Q: What surface does this minibinder cover on its target, a DUF1854 domain-containing protein from Eubacteriales?

The target is: MIQIEKMPSGFLKVIKDGETYEKVNVVRLFPYQYEKKYIALLDQENKEITILKDLNDLKEEERTLLLDYLSYKYYMPEITKVNQVKEKMGFLYVDLDTTAGKKEVCIADFVSNIRLIKNKILSITDVEGNKYRISDFNTLDQLSKQKLDVFL

The starting binder is: SSGKEVDYEAFLEKLAGILKEVRKKYGPKEVLRVMKEKIKEALLEIDPQIGFDSEEELSRAANVLAFAAARIYAKQHGLKSLEEAL

Co-folded model of the target and the binder:
Amino acid sequence: MIQIEKMPSGFLKVIKDGETYEKVNVVRLFPYQYEKKYIALLDQENKEITILKDLNDLKEEERTLLLDYLSYKYYMPEITKVNQVKEKMGFLYVDLDTTAGKKEVCIADFVSNIRLIKNKILSITDVEGNKYRISDFNTLDQLSKQKLDVFL
Amino acid sequence: SSGKEVDYEAFLEKLAGILKEVRKKYGPKEVLRVMKEKIKEALLEIDPQIGFDSEEELSRAANVLAFAAARIYAKQHGLKSLEEAL
Repeated sequence: MIQIEKMPSGFLKVIKDGETYEKVNVVRLFPYQYEKKYIALLDQENKEITILKDLNDLKEEERTLLLDYLSYKYYMPEITKVNQVKEKMGFLYVDLDTTAGKKEVCIADFVSNIRLIKNKILSITDVEGNKYRISDFNTLDQLSKQKLDVFL
Repeated sequence: SSGKEVDYEAFLEKLAGILKEVRKKYGPKEVLRVMKEKIKEALLEIDPQIGFDSEEELSRAANVLAFAAARIYAKQHGLKSLEEAL
């Protein structure tokens, strides 16, 4: 049996078989195939506490806590438009419209930090570690595609 | 199509088979490291464009899967602990 609580600090606390785990890490084992299946809960040493086969098997409150945590951890606004890309001294400075508002981001190494997955999903990681996503690159407006195409 | 679901149990059985071969070729101190490398390769066979947020996240997933495979291997071979498998 497992209990999941959110700490005031925002970290997850897990109680399993009478043992308490604080500051639990959460990992999706198949992150692009499944949003809510095969979710591993890890202790502070990243050792497995348990693997949740399906989050829908949890009580509603615990499922909500995990989904909120995953939403926070995988904070990844959707990019809706690329307004400008400037390259300077090995860095890219990119002006984005996103579902979280306009963002001006700096990308240090585009080979590592701009990735096209399955010829469809684009992922951008900035120098601060913030992540941004295009769920379907092929539906993006043509001008935005052109600005990104050079780096793909 | 019947779907693109991962057959998790079959995947773990495959990994347990891989662990058997790794244990034959490598010393005990190298088994976990090599197993994690093989798991990263096996994940790419499921999805050639596997997408983790970072190399660290991929490594954490591979480590979890290595121990999951070790539990299956240990059960199949009557081992008393995961440390004997890895």

A: It covers a target loop rich in nonpolar and aromatic residues, L29 to Y34, and neighboring strands bearing A40, L42 and I51. The target's E48 and K73 offer charges nearby. All structures and binding changes here are computational predictions, not observations.

Q: With the starting binder as the reference, what does D47W+R71H do?

A: It gives a poorer predicted binder. The binder's loop residue D47 only grazes target Q33, while R71 on helix 4 forms a salt bridge with target E48. The model cannot place this design reliably, so the cause is unclear.

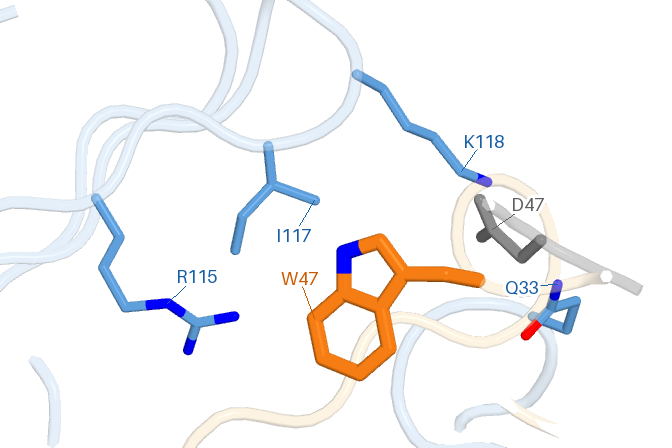
D47W overlaid on the reference pose near target Q33, R115, I117 and K118, with the old side chain gray, the new one orange and target residues blue. In every panel, a dashed line is a polar contact in that particular model; some don't hold up in repeat predictions, and the text doesn't count them.

Q: What about F11V+E57A+R71K?

A: This design is predicted to bind more weakly. Valine on helix 1 loses the phenylalanine's contact with target F30. On helix 4, alanine gives up the salt bridge to target K73, and lysine hardly reaches target E48. Any of these losses could contribute.

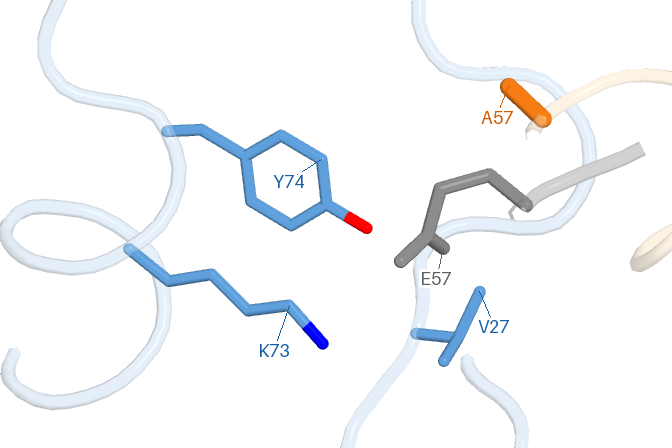
E57A beside target V27, K73 and Y74.

Q: And Y8K+F52D+E57R?

A: It is less likely to bind, by the model, and its placement is uncertain. In the reference, binder Y8 lies against target F30 and Y38, F52 meets target P31, and E57 pairs with target K73. Swapping rings for charges while reversing another charge plausibly spoils those interactions.

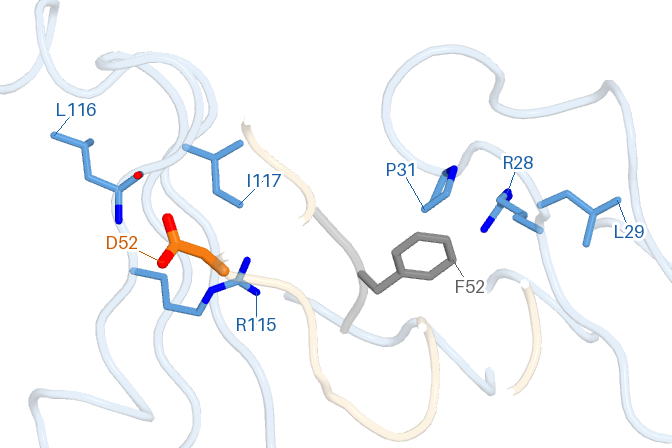
F52D overlaid on the reference pose near target R28, P31, R115 and I117.

Q: How does V6Q+V64D fare?

A: It is predicted to be strongly deleterious, and no dependable pose emerges. The binder's V6 normally rests on target F30, Q33 and Y34, and V64 on helix 4 sits among target L29, A40, L42 and I51. Burying aspartate in that nonpolar patch is probably costly, though the mutations are not separated.

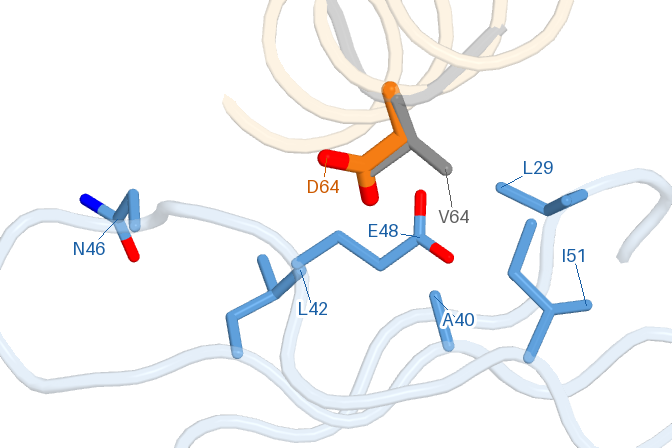
V64D overlaid on the reference pose near target L29, A40, L42 and I51.

Q: What happens with I50Y+A61I?

A: The design is predicted to bind much more tightly and becomes the reference. On binder helix 3, I50 has no lasting contact, whereas tyrosine lies against target P31 and Y32 and hydrogen-bonds to Q33. On helix 4, isoleucine keeps alanine's contact with target L29 and adds V27, which binder R60 releases. Binder Q49 also gains hydrogen bonds to target Y32 and R133. Both larger side chains may fill unused space.

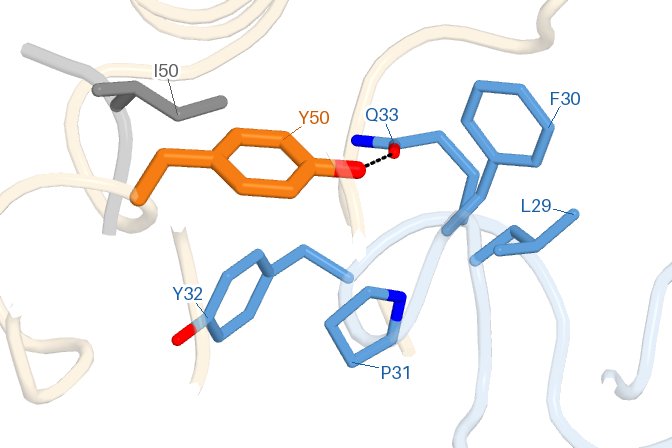
I50Y beside the target loop from L29 to Q33.

Q: What does F52L do on that background?

A: It makes a better predicted binder and is carried forward. In the reference, this helix 3 phenylalanine now touches target I117, I121, L122 and S123. Leucine contacts target M76, I117 and I121, suggesting that a smaller, flexible hydrophobic side chain fits here more comfortably.

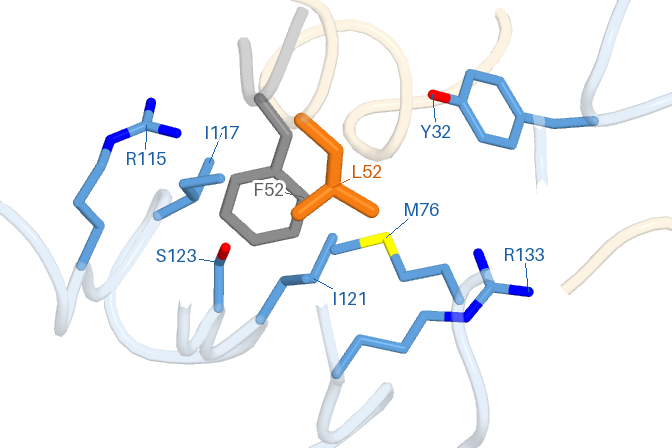
F52L among target M76, I117, I121 and S123.

Q: How about D53F+V64R+L65F?

A: That design is far less likely to bind, by the model. Arginine at binder position 64 gains a salt bridge to target E48 but loses valine's contacts with A40 and I51. Binder F53 trades a hydrogen bond to target Y32 for wider packing, and F65 touches target L29 as well as F30. A charge at the nonpolar patch is again the suspect, although either ring could contribute.

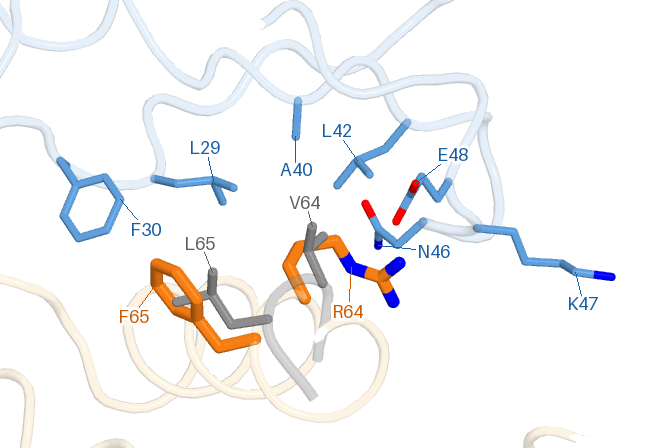
V64R+L65F near target L29, F30, A40, L42 and E48.

Q: And L52I+E57S?

A: The pair is predicted to be neutral, so the reference stays. Isoleucine keeps leucine's partners and adds target S123 and R133, plus a backbone hydrogen bond to R115. Serine loses glutamate's contacts with target V27, K73 and Y74. Gains and losses may cancel.

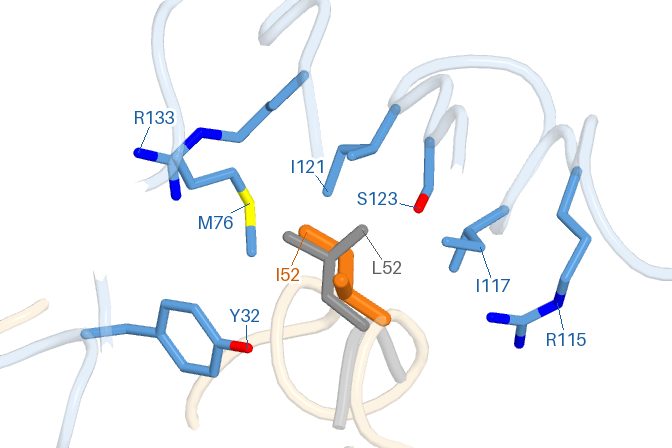
L52I among target M76, R115, I117, I121, S123 and R133.

Q: What does E57L do alone?

A: It is predicted to be deleterious. Leucine still touches target V27 but cannot form the salt bridge with K73 or the hydrogen bond with Y74. That suggests the glutamate's polar interactions are useful.

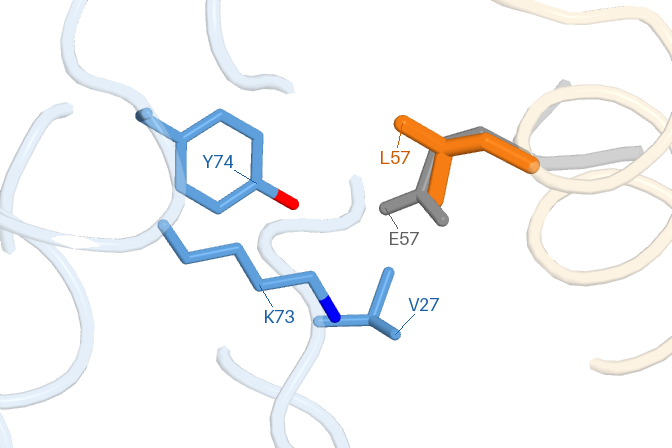
E57L beside target V27, K73 and Y74.

Q: And L52Y?

A: This design is predicted to bind more weakly. Tyrosine retains target I117 but loses M76 and I121, and binder G51 loses its backbone hydrogen bond to target R115. As with phenylalanine, a ring seems to fit less well than leucine.

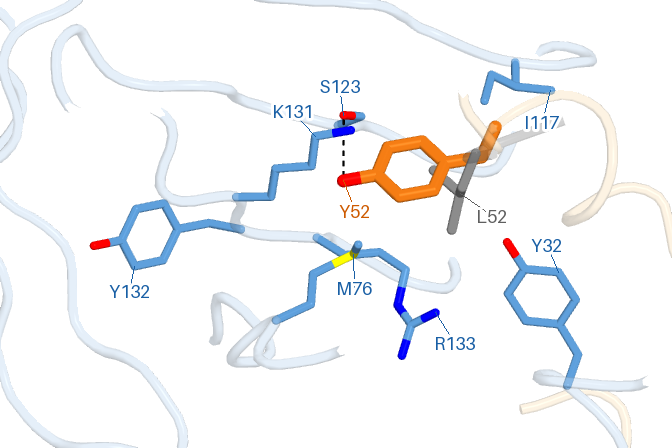
L52Y near target Y32, M76, I117 and R133.

Q: What comes of K4R+F11I+R60E?

A: A poorer predicted binder results. Binder position 4 still only brushes target Q33, and position 11 still meets target F30. On helix 4, R60 contacts target L42 and N46 despite the like charge of nearby K73. Glutamate turns instead to target N25, V27 and K73, while binder E57 loses its bonds to target K73 and Y74. The new salt bridge may merely displace an existing one.

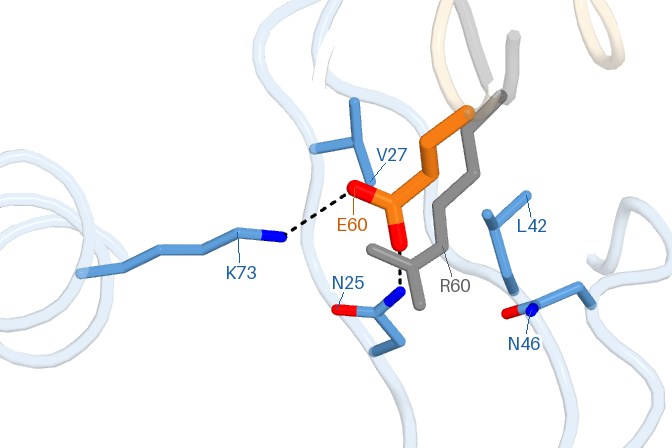
R60E near target N25, V27, L42, N46 and K73.

Q: How does V6I+Y8E+R71M compare?

A: It is about as likely to bind, by the model, and is not kept. Isoleucine preserves valine's packing and backbone hydrogen bond to target Y34. Glutamate keeps target Y38 but loses F30, and methionine drops the salt bridge to target E48. Those contacts appear dispensable, at least in this combination.

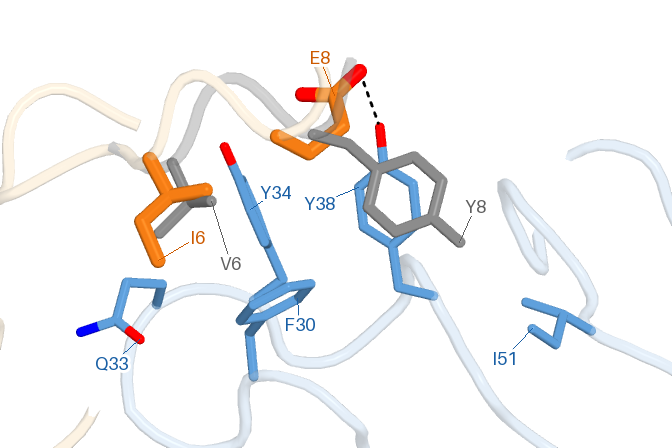
V6I+Y8E beside target F30, Q33, Y34 and Y38.

Q: What about I46V?

A: Predicted binding is essentially unchanged, and the reference stands. Either side chain on binder helix 2 only skims target Q33, so there is little contact to lose.

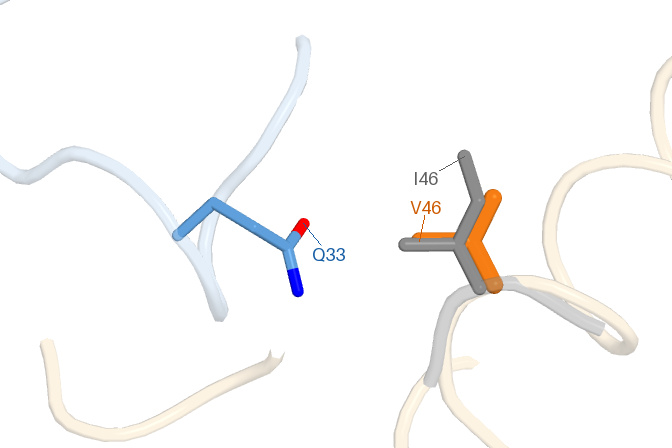
I46V near target Q33.

Q: And L43I?

A: It is less likely to bind, by the model. Leucine on helix 2 rests against target F30, and isoleucine does not. Binder L65 also loses that ring, and L52 loses target M76. Branching closer to the backbone may disturb the packing even though the size is unchanged.

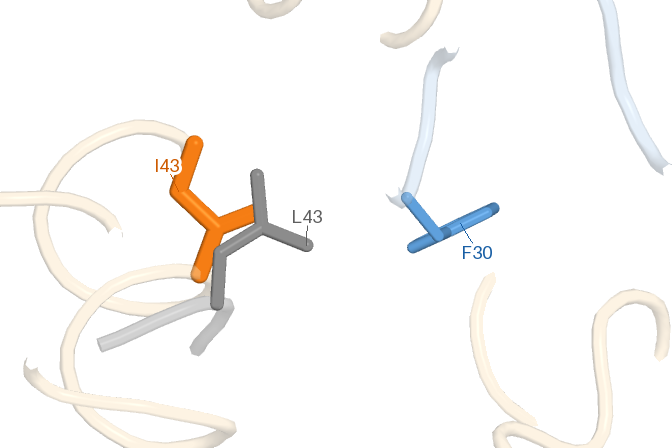
L43I near target F30.

Q: What does S2I do?

A: It is predicted to be neutral and is left behind. Serine and isoleucine alike make only glancing contact with target Y32 from the binder's N-terminal loop.

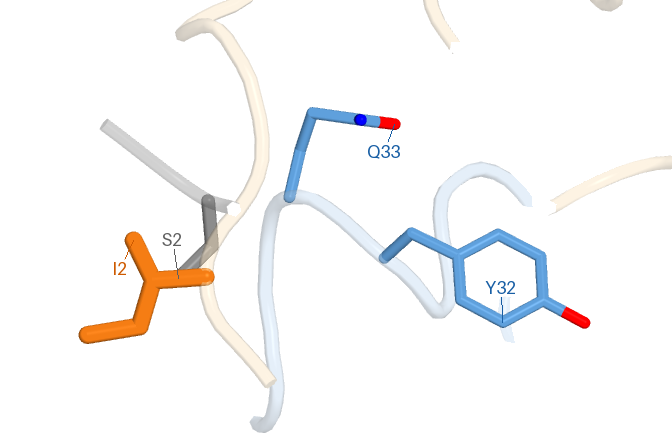
S2I near target Y32 and Q33.

Q: How about G51A+L82A?

A: It is a comparable predicted binder, so the reference holds. On helix 3, alanine exchanges glycine's backbone hydrogen bond to target R115 for contact with I117, perhaps an even trade. Binder loop position 82 makes no consistent target contact either way.

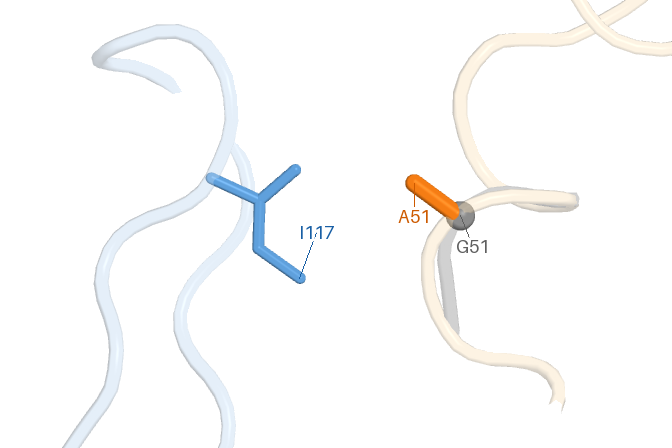
G51A beside target I117.

Q: What happens with Q49F+D53L+L82A?

A: This design is predicted to bind more tightly and becomes the reference. Phenylalanine on helix 3 keeps the backbone hydrogen bond to target Y32 and the packing with Y32 and I121. It replaces a hydrogen bond to target R133 with packing against R133 and S135. In the following loop, leucine gives up aspartate's hydrogen bond to target Y32 but covers P31, Y32 and Y74. Broader nonpolar contact probably explains the gain, since binder A82 stays out of the interface.

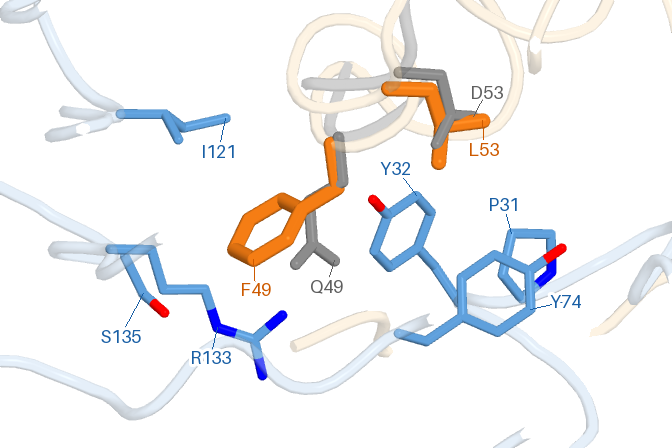
Q49F+D53L among target P31, Y32, Y74, I121, R133 and S135.

Q: And I46V+I61V?

A: The pair is predicted to be neutral and is not adopted. Binder position 46 remains marginal to target Q33. Valine at 61 keeps target L29 but loses isoleucine's contacts with V27 and P31, so that extra reach seems unnecessary here.

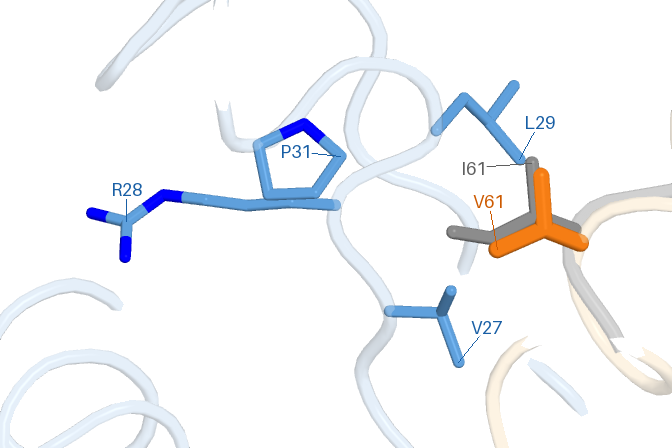
I61V beside target V27, R28, L29 and P31.

Q: Which design is best overall?

A: The one carrying Q49F+I50Y+F52L+D53L+A61I+L82A, a far better predicted binder than the start, with a confidently modelled interface.

Its sequence is: SSGKEVDYEAFLEKLAGILKEVRKKYGPKEVLRVMKEKIKEALLEIDPFYGLLSEEELSRIANVLAFAAARIYAKQHGLKSAEEAL

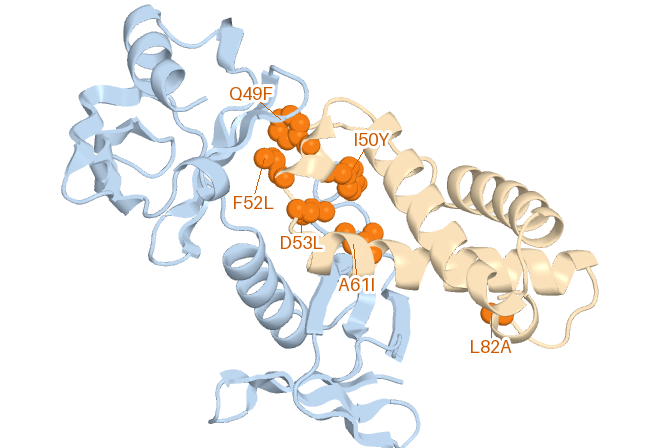
The whole final complex, with the target pale blue, the binder pale orange and side chains that differ from the start as orange spheres.

Q: What does this target want from a binder?

A: The predictions favor hydrophobic coverage of the target's L29 to Y32 loop and the adjacent strands. Aromatics at binder positions 49 and 50 and leucine at 53 surround target P31 and Y32, although their benefits appear only in combinations. Position 52 prefers leucine to a ring against target M76, I117 and I121. Isoleucine or valine at 61 and valine at 64 cover target L29, while binder F11, L43 and L65 meet target F30. Glutamate at 57 supplies the polar link to target K73 and Y74.

The predictions disfavor isoleucine at binder position 43, aromatics at 52 and leucine at 57. Judging from combined mutations, they also argue against reversing the charge at 60 and, most strongly, against placing either charge at 64.